User: A tyrosine on a helix, near a strand that carries two consecutive lysines, marks one face of an antibiotic biosynthesis monooxygenase from Bacillales. Which changes would help a nanobody hold that face? These are the two chains.
Target, the monooxygenase (possibly one domain of it): MFVQMKYFIVLAGSSYKVIERFVRKQNEGPSSMEQQQGFLSRELYVKKVDVNKEEVVVLIYWASEAQWQNYNDCLPVNDRLQVEQAELEKLDYIFECSYTNYRVKGGV
Starting binder, the nanobody: EVQLVESGGGLVQAGDSLRLSCTASGRTIDDLIVAWFRQAPGKEREFVSVIFVPGGVTDYADSVRGRFSISADSAKNTVYLQMNSLKPEDTAVYYCAVLYFDELFGISSPRDYHHWGQGTQVTVSS

Predicted starting complex, target first:
Amino acid sequence: MFVQMKYFIVLAGSSYKVIERFVRKQNEGPSSMEQQQGFLSRELYVKKVDVNKEEVVVLIYWASEAQWQNYNDCLPVNDRLQVEQAELEKLDYIFECSYTNYRVKGGV
Amino acid sequence: EVQLVESGGGLVQAGDSLRLSCTASGRTIDDLIVAWFRQAPGKEREFVSVIFVPGGVTDYADSVRGRFSISADSAKNTVYLQMNSLKPEDTAVYYCAVLYFDELFGISSPRDYHHWGQGTQVTVSS
């Protein structure tokens, strides 16, 4: 199993603005990523860090790294994650934005 | 000390609609994350829907997406679950819950929610 983690530190009260980008609206169909072979699920986590800051974690689960790589390689400019991250880093309510990938051994 | 009271459950026919209410007291919902879960007999509680009251951002379990709608009325300190096109498999006790996020919590994980209502029974006959 292969997991992408998208990590954010945001202004207190602003976590919903990040969450909104990663949820599907009531009548919205699956995104191109959600339709990919090997996409498993997306999980969303929140935490109040202190009076000024909240933390948001988005975990995206793939059956294998190869299936994730196939999706990523099909993007025309090979930088959809880089473009997304760069745009988010410009927003005044986002203090940190960090994308990390993990290989998860054996599902027992 | 928030208290949650669900209402609006009942016995209905397949295809009918119901609206559940979750009224909070002791604290405003304006800065809360409020969710609906349900528990069918012999099963664990499962996620139904969630609302981030600040900003009105919502999410739904795939089993109810397109049929159920969650909303909030801050003036009444109440969160609603509009349930349309009900099916017998929607039969369950429905619970509302609020998330205090002083730890890292998954918004769809029932074990991470700290405050729960008593539940309201929804029974859908064929």
């Amino acid at each position: 199993m292969f997991v992408q983690m998208k990590y954010f530190i945001v202004l207190a009260g602003s976590s919903y603005k990040v969450i909104e980008r990663f949820v599907r609206k009531q009548n919205e169909g699956p995104s191109s990523m959600e339709q990919q072979q090997g996409f498993l699920s997306r999980e969303l986590y929140v935490k109040k860090v202190d009076v000024n800051k909240e933390e948001v974690v988005v975990l995206i689960y793939w059956a294998s790294e190869a299936q994730w790589q196939n999706y990523n390689d099909c993007l025309p400019v090979n930088d959809r994650l880089q473009v997304e991250q760069a745009e988010l880093e410009k927003l005044d309510y986002i203090f940190e934005c960090s994308y990390t990938n993990y290989r998860v051994k054996g599902g027992v | 000390e928030v208290q949650l009271v669900e209402s609006g459950g009942g016995l209905v026919q397949a295809g009918d609609s119901l609206r559940l209410s979750c009224t909070a007291s002791g604290r405003t919902i304006d800065d809360l994350i409020v969710a609906w879960f349900r528990q069918a007999p012999g099963k664990e509680r499962e996620f139904v829907s969630v609302i981030f009251v600040p900003g009105g951002v919502t999410d739904y379990a795939d089993s109810v997406r397109g049929r159920f709608s969650i909303s909030a009325d801050s003036a009444k300190n109440t969160v609603y679950l509009q349930m349309n096109s009900l099916k017998p498999e929607d039969t369950a006790v429905y619970y509302c819950a609020v998330l205090y996020f002083d730890e890292l919590f998954g918004i769809s994980s029932p074990r991470d929610y700290h405050h729960w209502g008593q539940g309201t029974q929804v029974t859908v006959s064929s």

Advisor: That tyrosine is the target's Tyr16, and the lysines are Lys47 and Lys48. Everything here, poses and effects alike, is computed: each effect reflects how a structure prediction model scores the interface, and no experiment has confirmed any of it. Numbers simply count along each chain, not by an antibody scheme. The starting binder is the first baseline, and the model cannot place it with confidence, so it offers no reliable contacts.

User: The first step makes two replacements: G55N in CDR2 and L104K in CDR3. What happens?

Advisor: Together they are predicted to diminish binding, so the baseline stays. Neither the old nor the new binder has a dependable pose, so contacts cannot explain the drop or divide it between Asn55 and Lys104.

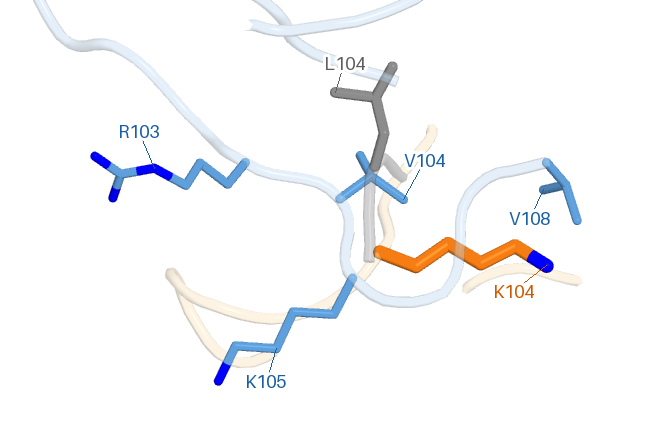
Close-up of L104K, old side chain gray, new one orange and target residues Arg103, Val104, Lys105 and Val108 blue, with the old binder laid onto the new pose. In every panel, a dashed line is a polar contact in that particular model; the discussion ignores those that don't recur across predictions.

User: What about G106Y, which puts a large aromatic ring where CDR3 has no side chain at all?

Advisor: Predicted binding is weaker, and the starting binder remains the baseline. The pose is uncertain before and after, so the reason stays open.

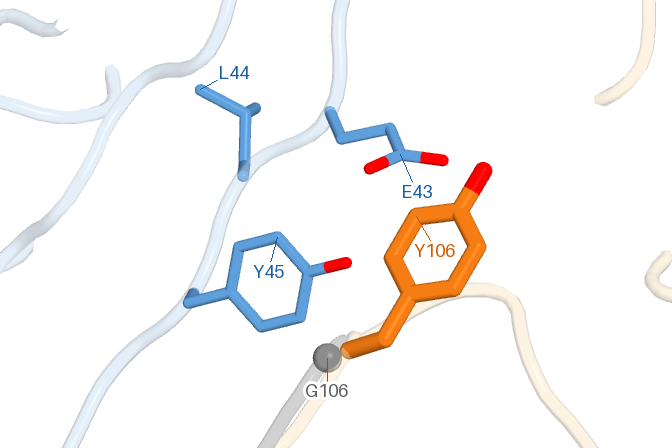
Close-up of G106Y with target residues Glu43, Leu44 and Tyr45.

User: Next come G55R in CDR2 and F101V in CDR3, made together.

Advisor: Predicted affinity falls, and neither replacement is kept. Arg55 adds a positive charge and Val101 gives up an aromatic ring, but without a trustworthy pose neither can be blamed.

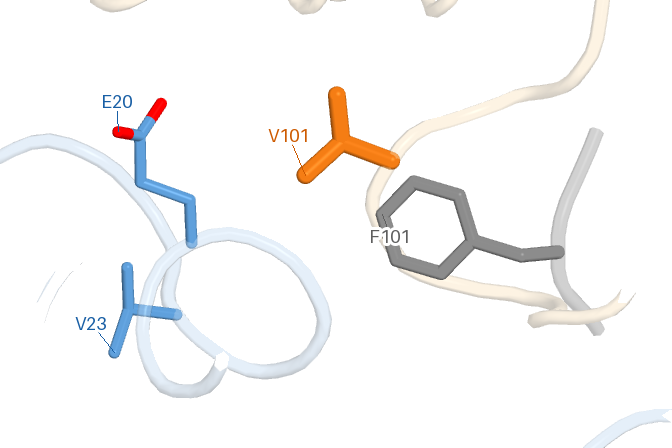
Close-up of F101V with target residues Glu20 and Val23, the old binder laid onto the new pose.

User: And D102E in CDR3, which keeps the negative charge on a longer side chain?

Advisor: This too is predicted to diminish binding, leaving the baseline as it was. The charge is unchanged, so length is the obvious difference, but no reliable contacts show how it matters.

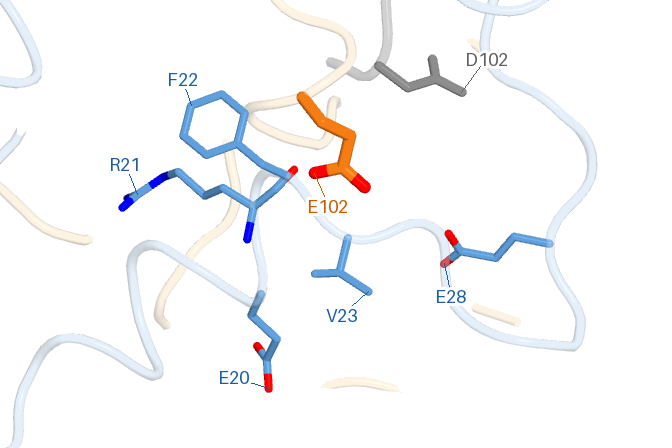
Close-up of D102E with target residues Glu20, Arg21, Phe22, Val23 and Glu28, the old binder laid onto the new pose.

User: The following step pairs P54L in CDR2 with F101Y in CDR3. How does that compare with the starting binder?

Advisor: Predicted binding is far stronger, and both replacements are carried forward into a new baseline. The model now places the binder with contacts that can be read. Leu54 rests against the target's Gly13 and Tyr16. Tyr101 lies along Val46, Lys47, Lys48 and Glu54, hydrogen-bonds to Glu54 and pairs backbone to backbone with Lys48. Tyrosine's hydroxyl, absent from phenylalanine, probably helps beside Glu54, though the pair leaves the credit undivided.

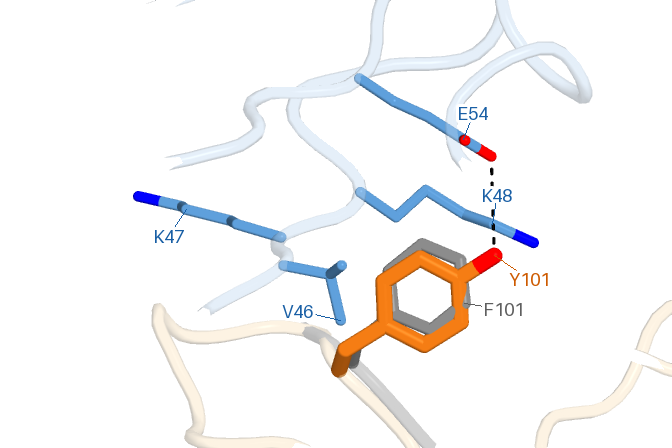
Close-up of F101Y with target residues Val46, Lys47, Lys48 and Glu54.

User: From that baseline, what do L54P and Y101M do together?

Advisor: Predicted affinity falls, so Leu54 and Tyr101 stay. Pro54 still meets the target's Tyr16 but loses Gly13. Met101 keeps the same four neighbors and the backbone bond to Lys48, but not the hydrogen bond to Glu54. That loss may contribute, since methionine has no hydroxyl; the two effects remain entangled.

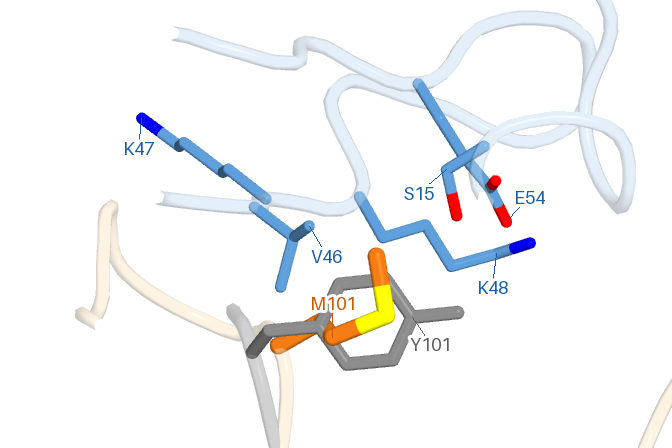
Close-up of Y101M with target residues Ser15, Val46, Lys47, Lys48 and Glu54.

User: G106Y comes up again, now on the new baseline. Does the placed binder change the answer?

Advisor: No: predicted binding is much weaker, and Gly106 stays. The glycine only grazes the target's Leu44 and Tyr45, while Tyr106 presses on Glu43 and Tyr45. More contact does not mean a better interface here; the likely problem is bulk where the baseline has none.

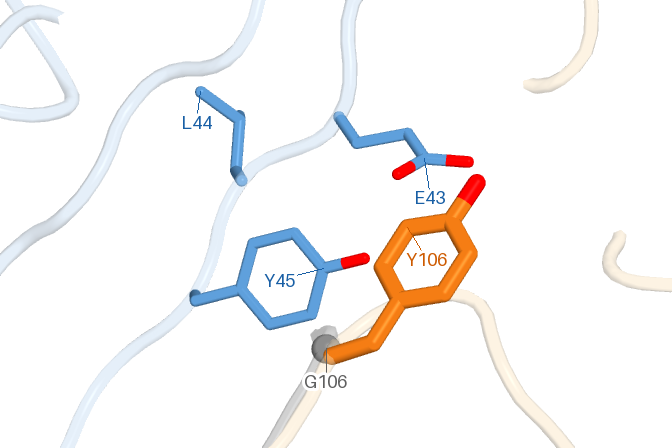
Close-up of G106Y on the new baseline, with target residues Glu43, Leu44 and Tyr45.

User: Would a greasy, non-aromatic side chain behave differently there, as in G106L?

Advisor: It is also predicted to diminish binding greatly, and the baseline holds. Leu106 gains contact with the target's Glu43, Leu44 and Tyr45, yet elsewhere the backbone hydrogen bond from the binder's Phe68 to Gln26 disappears. Bulk again looks like the simplest explanation, since leucine and tyrosine differ in chemistry but share it.

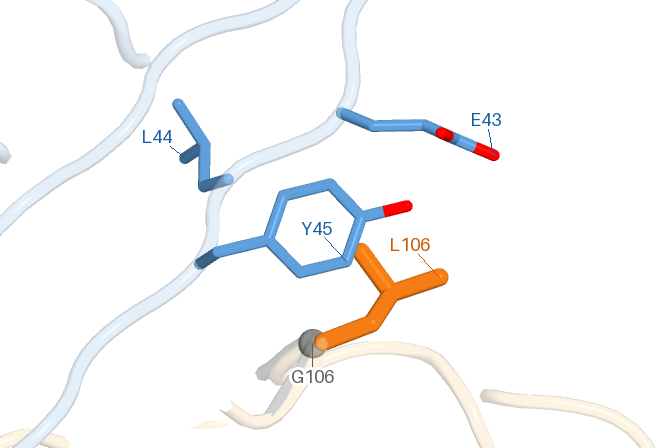
Close-up of G106L with target residues Glu43, Leu44 and Tyr45.

User: Then D102F, trading a negative charge in CDR3 for an aromatic ring.

Advisor: Predicted affinity drops sharply, and Asp102 is kept. In the baseline it lightly touches the target's Lys47 and Lys48, where a negative charge plausibly suits the surroundings. Phe102 has no charge to offer, and the model loses its confident placement of the binder.

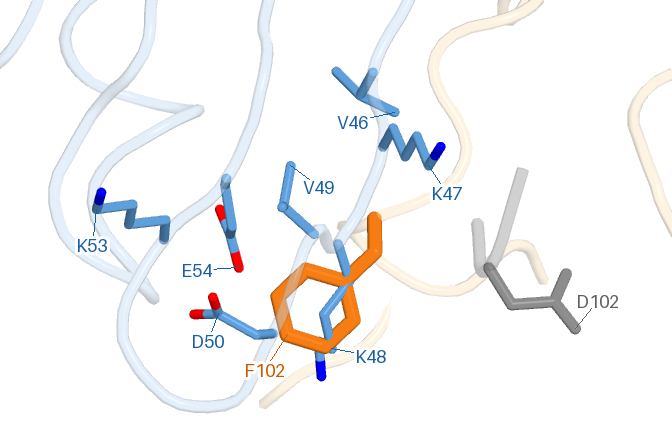
Close-up of D102F with target residues Val46 to Asp50, Lys53 and Glu54, the variant laid onto the earlier design's pose.

User: What follows from L99I and I107K, both in CDR3?

Advisor: Predicted binding is far weaker with the pair, so both original residues remain. Leu99 lightly touches the target's Val46. Ile107 lies against Leu44 and Val46 and shares a backbone-to-backbone hydrogen bond with Leu44. A charged lysine probably suits those greasy neighbors poorly, but the variant has no dependable pose and the effects cannot be separated.

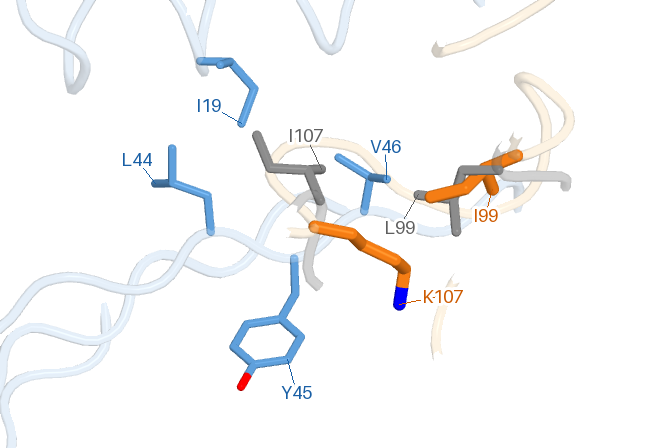
Close-up of L99I and I107K with target residues Ile19, Leu44, Tyr45 and Val46, the variant laid onto the earlier design's pose.

User: Y101E stands alone in the next step. What does a negative charge do at that position?

Advisor: It is predicted to weaken binding severely, and Tyr101 stays in the baseline. Glu101 retains only slight contact with the target's Lys48, losing the broad tyrosine contact and both hydrogen bonds. The binder's Ile33 gains Val46, while its Leu104 loses Glu55. Losing the aromatic ring, and placing a negative charge near Glu54, are likely reasons.

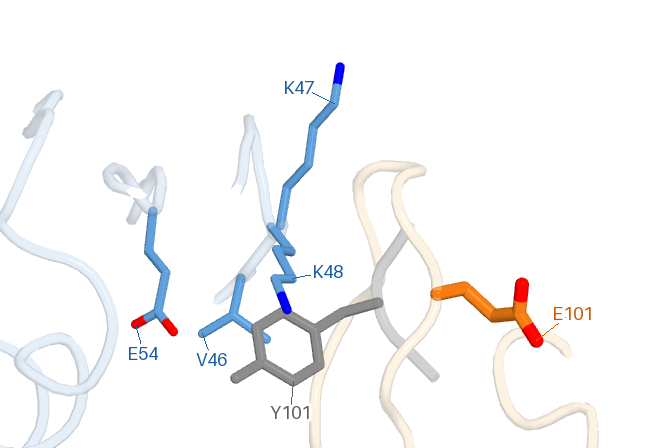
Close-up of Y101E with target residues Val46, Lys47, Lys48 and Glu54.

User: F105A strips a large ring from CDR3. What does that do?

Advisor: Predicted binding is stronger, and Ala105 joins Leu54 and Tyr101 in the new baseline. Residue 105 keeps its backbone-to-backbone hydrogen bond with the target's Val46, which needs no large side chain. The remaining contacts do not explain the gain: the binder's Leu104 actually loses Val46, Glu55 and Val57.

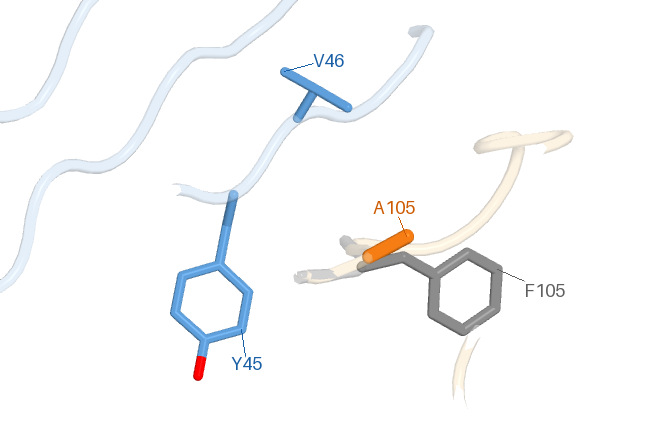
Close-up of F105A with target residues Tyr45 and Val46.

User: Now L99V together with A105R, the second putting a long, charged side chain at the position just trimmed.

Advisor: The pair is predicted to diminish binding greatly, so Leu99 and Ala105 remain. The baseline's light touch of Leu99 on the target's Val46, and residue 105's backbone bond to it, can no longer be read because the pose becomes unreliable. Arginine's bulk and charge may be unwelcome at 105, but Val99 could share the blame.

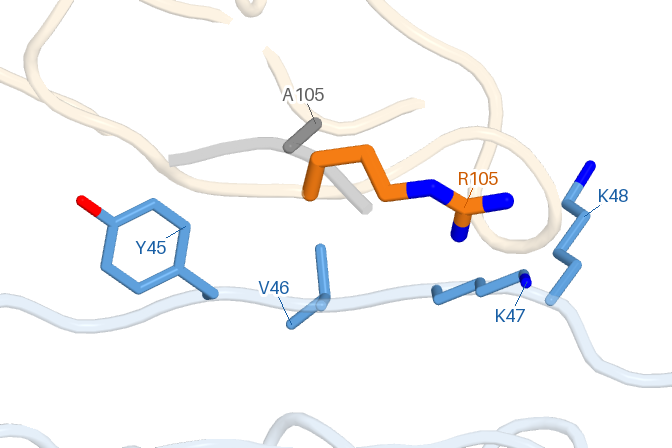
Close-up of A105R with target residues Tyr45, Val46, Lys47 and Lys48, the variant laid onto the earlier design's pose.

User: In CDR2, F52A and G55F shrink one side chain and enlarge another. What is the result?

Advisor: Predicted affinity falls steeply, and neither enters the baseline. Phe52 sits against the target's Tyr16, Ile19 and Val46, a largely hydrophobic group that alanine is probably too small to cover. Gly55 only brushes Tyr16. The variant is not confidently placed, so the share due to Phe55 is unknown.

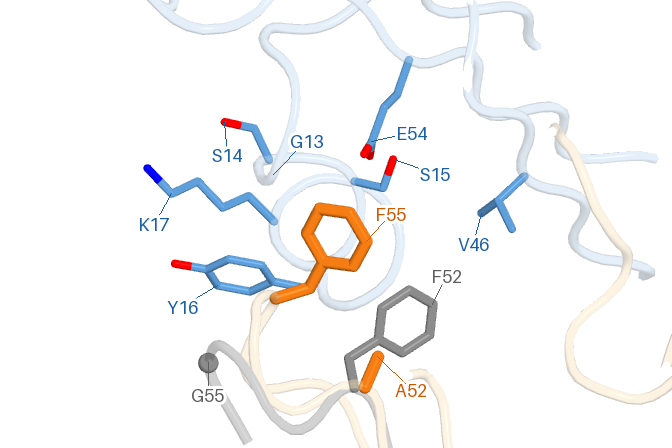
Close-up of F52A and G55F with target residues Gly13 to Lys17, Val46 and Glu54, the variant laid onto the earlier design's pose.

User: The next pair is G55V in CDR2 and D102S in CDR3.

Advisor: Much weaker binding is predicted, leaving the baseline unchanged. Gly55 lies by the target's Tyr16 and Asp102 by Lys47 and Lys48. Serine's lack of charge may matter beside the lysines, but the pose is lost and Val55 changes at the same time.

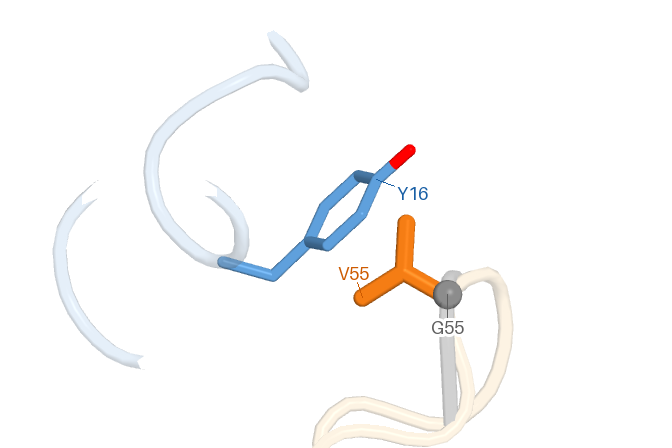
Close-up of G55V with target residue Tyr16, the variant laid onto the earlier design's pose.

User: With L99R alone, what does a positive charge do at position 99?

Advisor: Predicted binding is far weaker, so Leu99 stays. Arg99's side chain gains a hydrogen bond to the backbone of the target's Val46, and the binder's Leu104 now meets Val46 too. Against that, Tyr101 loses its hydrogen bond to Glu54 and Ile107 loses Val46. The new bond probably does not repay those losses.

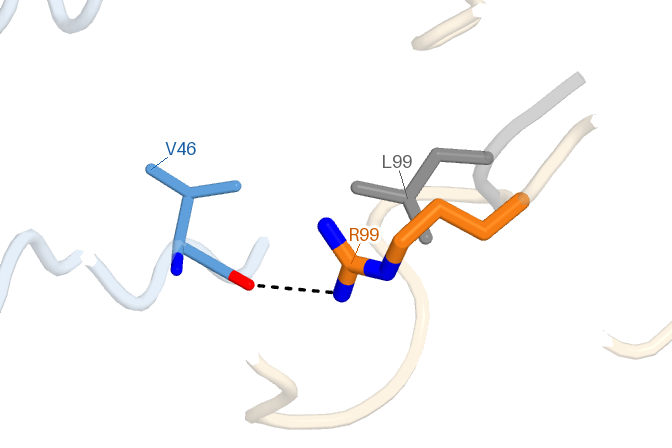
Close-up of L99R with target residue Val46.

User: E103I swaps a charged CDR3 side chain for a greasy one. Does it matter?

Advisor: Hardly: predicted binding is about the same, and Glu103 remains in the baseline. Both residues make only slight contact with the target's Val46 and Lys47, which fits the small effect.

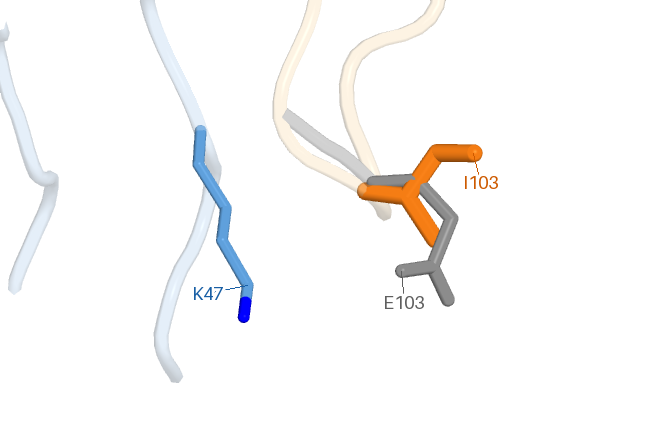
Close-up of E103I with target residue Lys47.

User: And D102W, a still larger aromatic ring at position 102?

Advisor: It is predicted to cut binding heavily, and Asp102 is retained. As with Phe102, the negative charge near the target's Lys47 and Lys48 goes and so does the confident pose. Loss of charge is a plausible cause, though added bulk could also contribute.

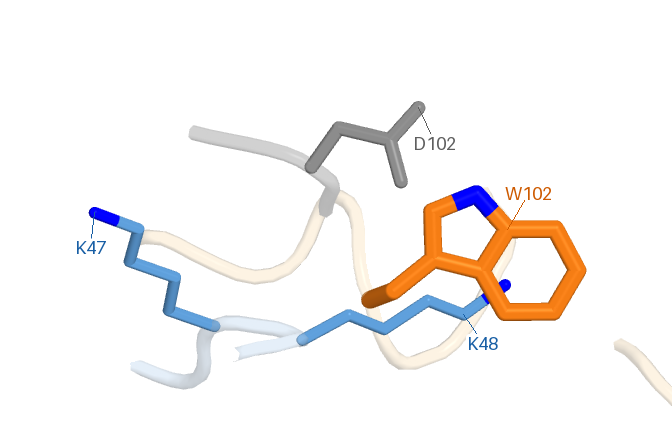
Close-up of D102W with target residues Lys47 and Lys48, the variant laid onto the earlier design's pose.

User: What of L54T in CDR2 with L99G in CDR3?

Advisor: Predicted affinity falls far below the baseline, which again stands. Leu54 covers the target's Gly13 and Tyr16, and Leu99 touches Val46. Threonine is smaller and more polar, and glycine has no side chain, so lost greasy surface is a reasonable suspicion. With no dependable pose, the two cannot be told apart.

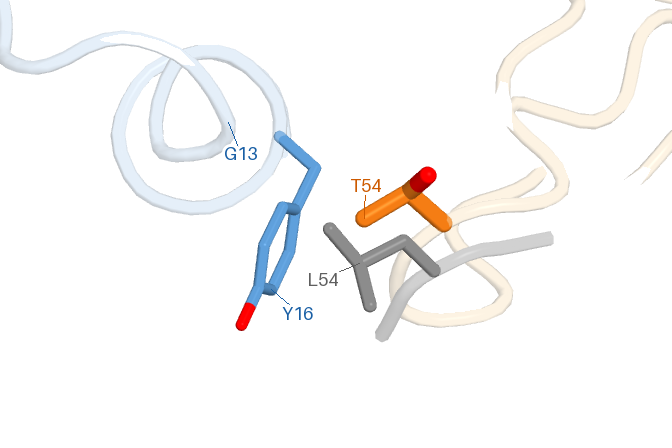
Close-up of L54T with target residues Gly13 and Tyr16.

User: Which design stands best once all the steps are done?

Advisor: The baseline carrying P54L, F101Y and F105A, whose predicted binding is far stronger than the starting binder's.
Final binder: EVQLVESGGGLVQAGDSLRLSCTASGRTIDDLIVAWFRQAPGKEREFVSVIFVLGGVTDYADSVRGRFSISADSAKNTVYLQMNSLKPEDTAVYYCAVLYYDELAGISSPRDYHHWGQGTQVTVSS

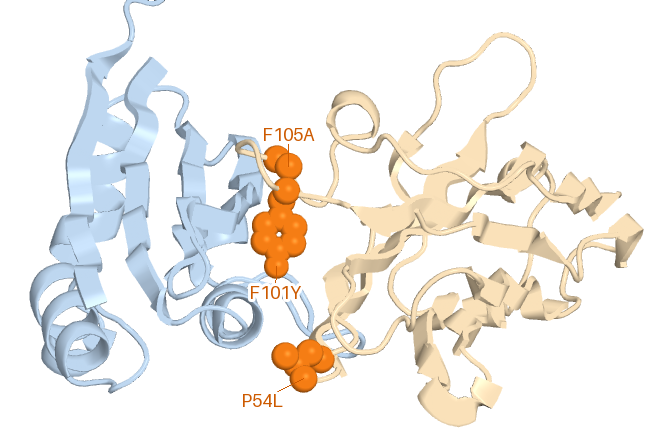
The whole final complex, target pale blue and binder pale orange, with the side chains that differ from the start as orange spheres.

User: What, then, does this target want from a binder?

Advisor: The predictions favor greasy CDR2 side chains against the helix: Phe52 over the target's Tyr16, Ile19 and Val46, and Leu54 over Gly13 and Tyr16. Neither was changed alone, so their individual weight is uncertain.

In CDR3, they favor tyrosine at 101, which combines a broad surface with a hydrogen bond to the target's Glu54; glutamate there is clearly disfavored. Position 105 does better with alanine than phenylalanine, and 106 is best left as glycine, since both tyrosine and leucine weaken predicted binding. Asp102 suits the neighboring lysines, but charge is not the whole story, because glutamate also did worse on the unplaced starting binder. Leucine is favored at 99, with arginine the only substitute tested alone. Ile107 appears to suit the target's Leu44 and Val46, though its lysine variant came with another change. Position 103 seems tolerant of isoleucine.

The framework contributes too: Asp62 forms a salt bridge with the target's Arg24, and Phe68's backbone bonds to Gln26. Those positions were never varied, so keeping them is a cautious choice. Above all, the predictions advise against adding bulk at 106 or giving up Tyr101's contacts, and against counting new contacts as gains by themselves.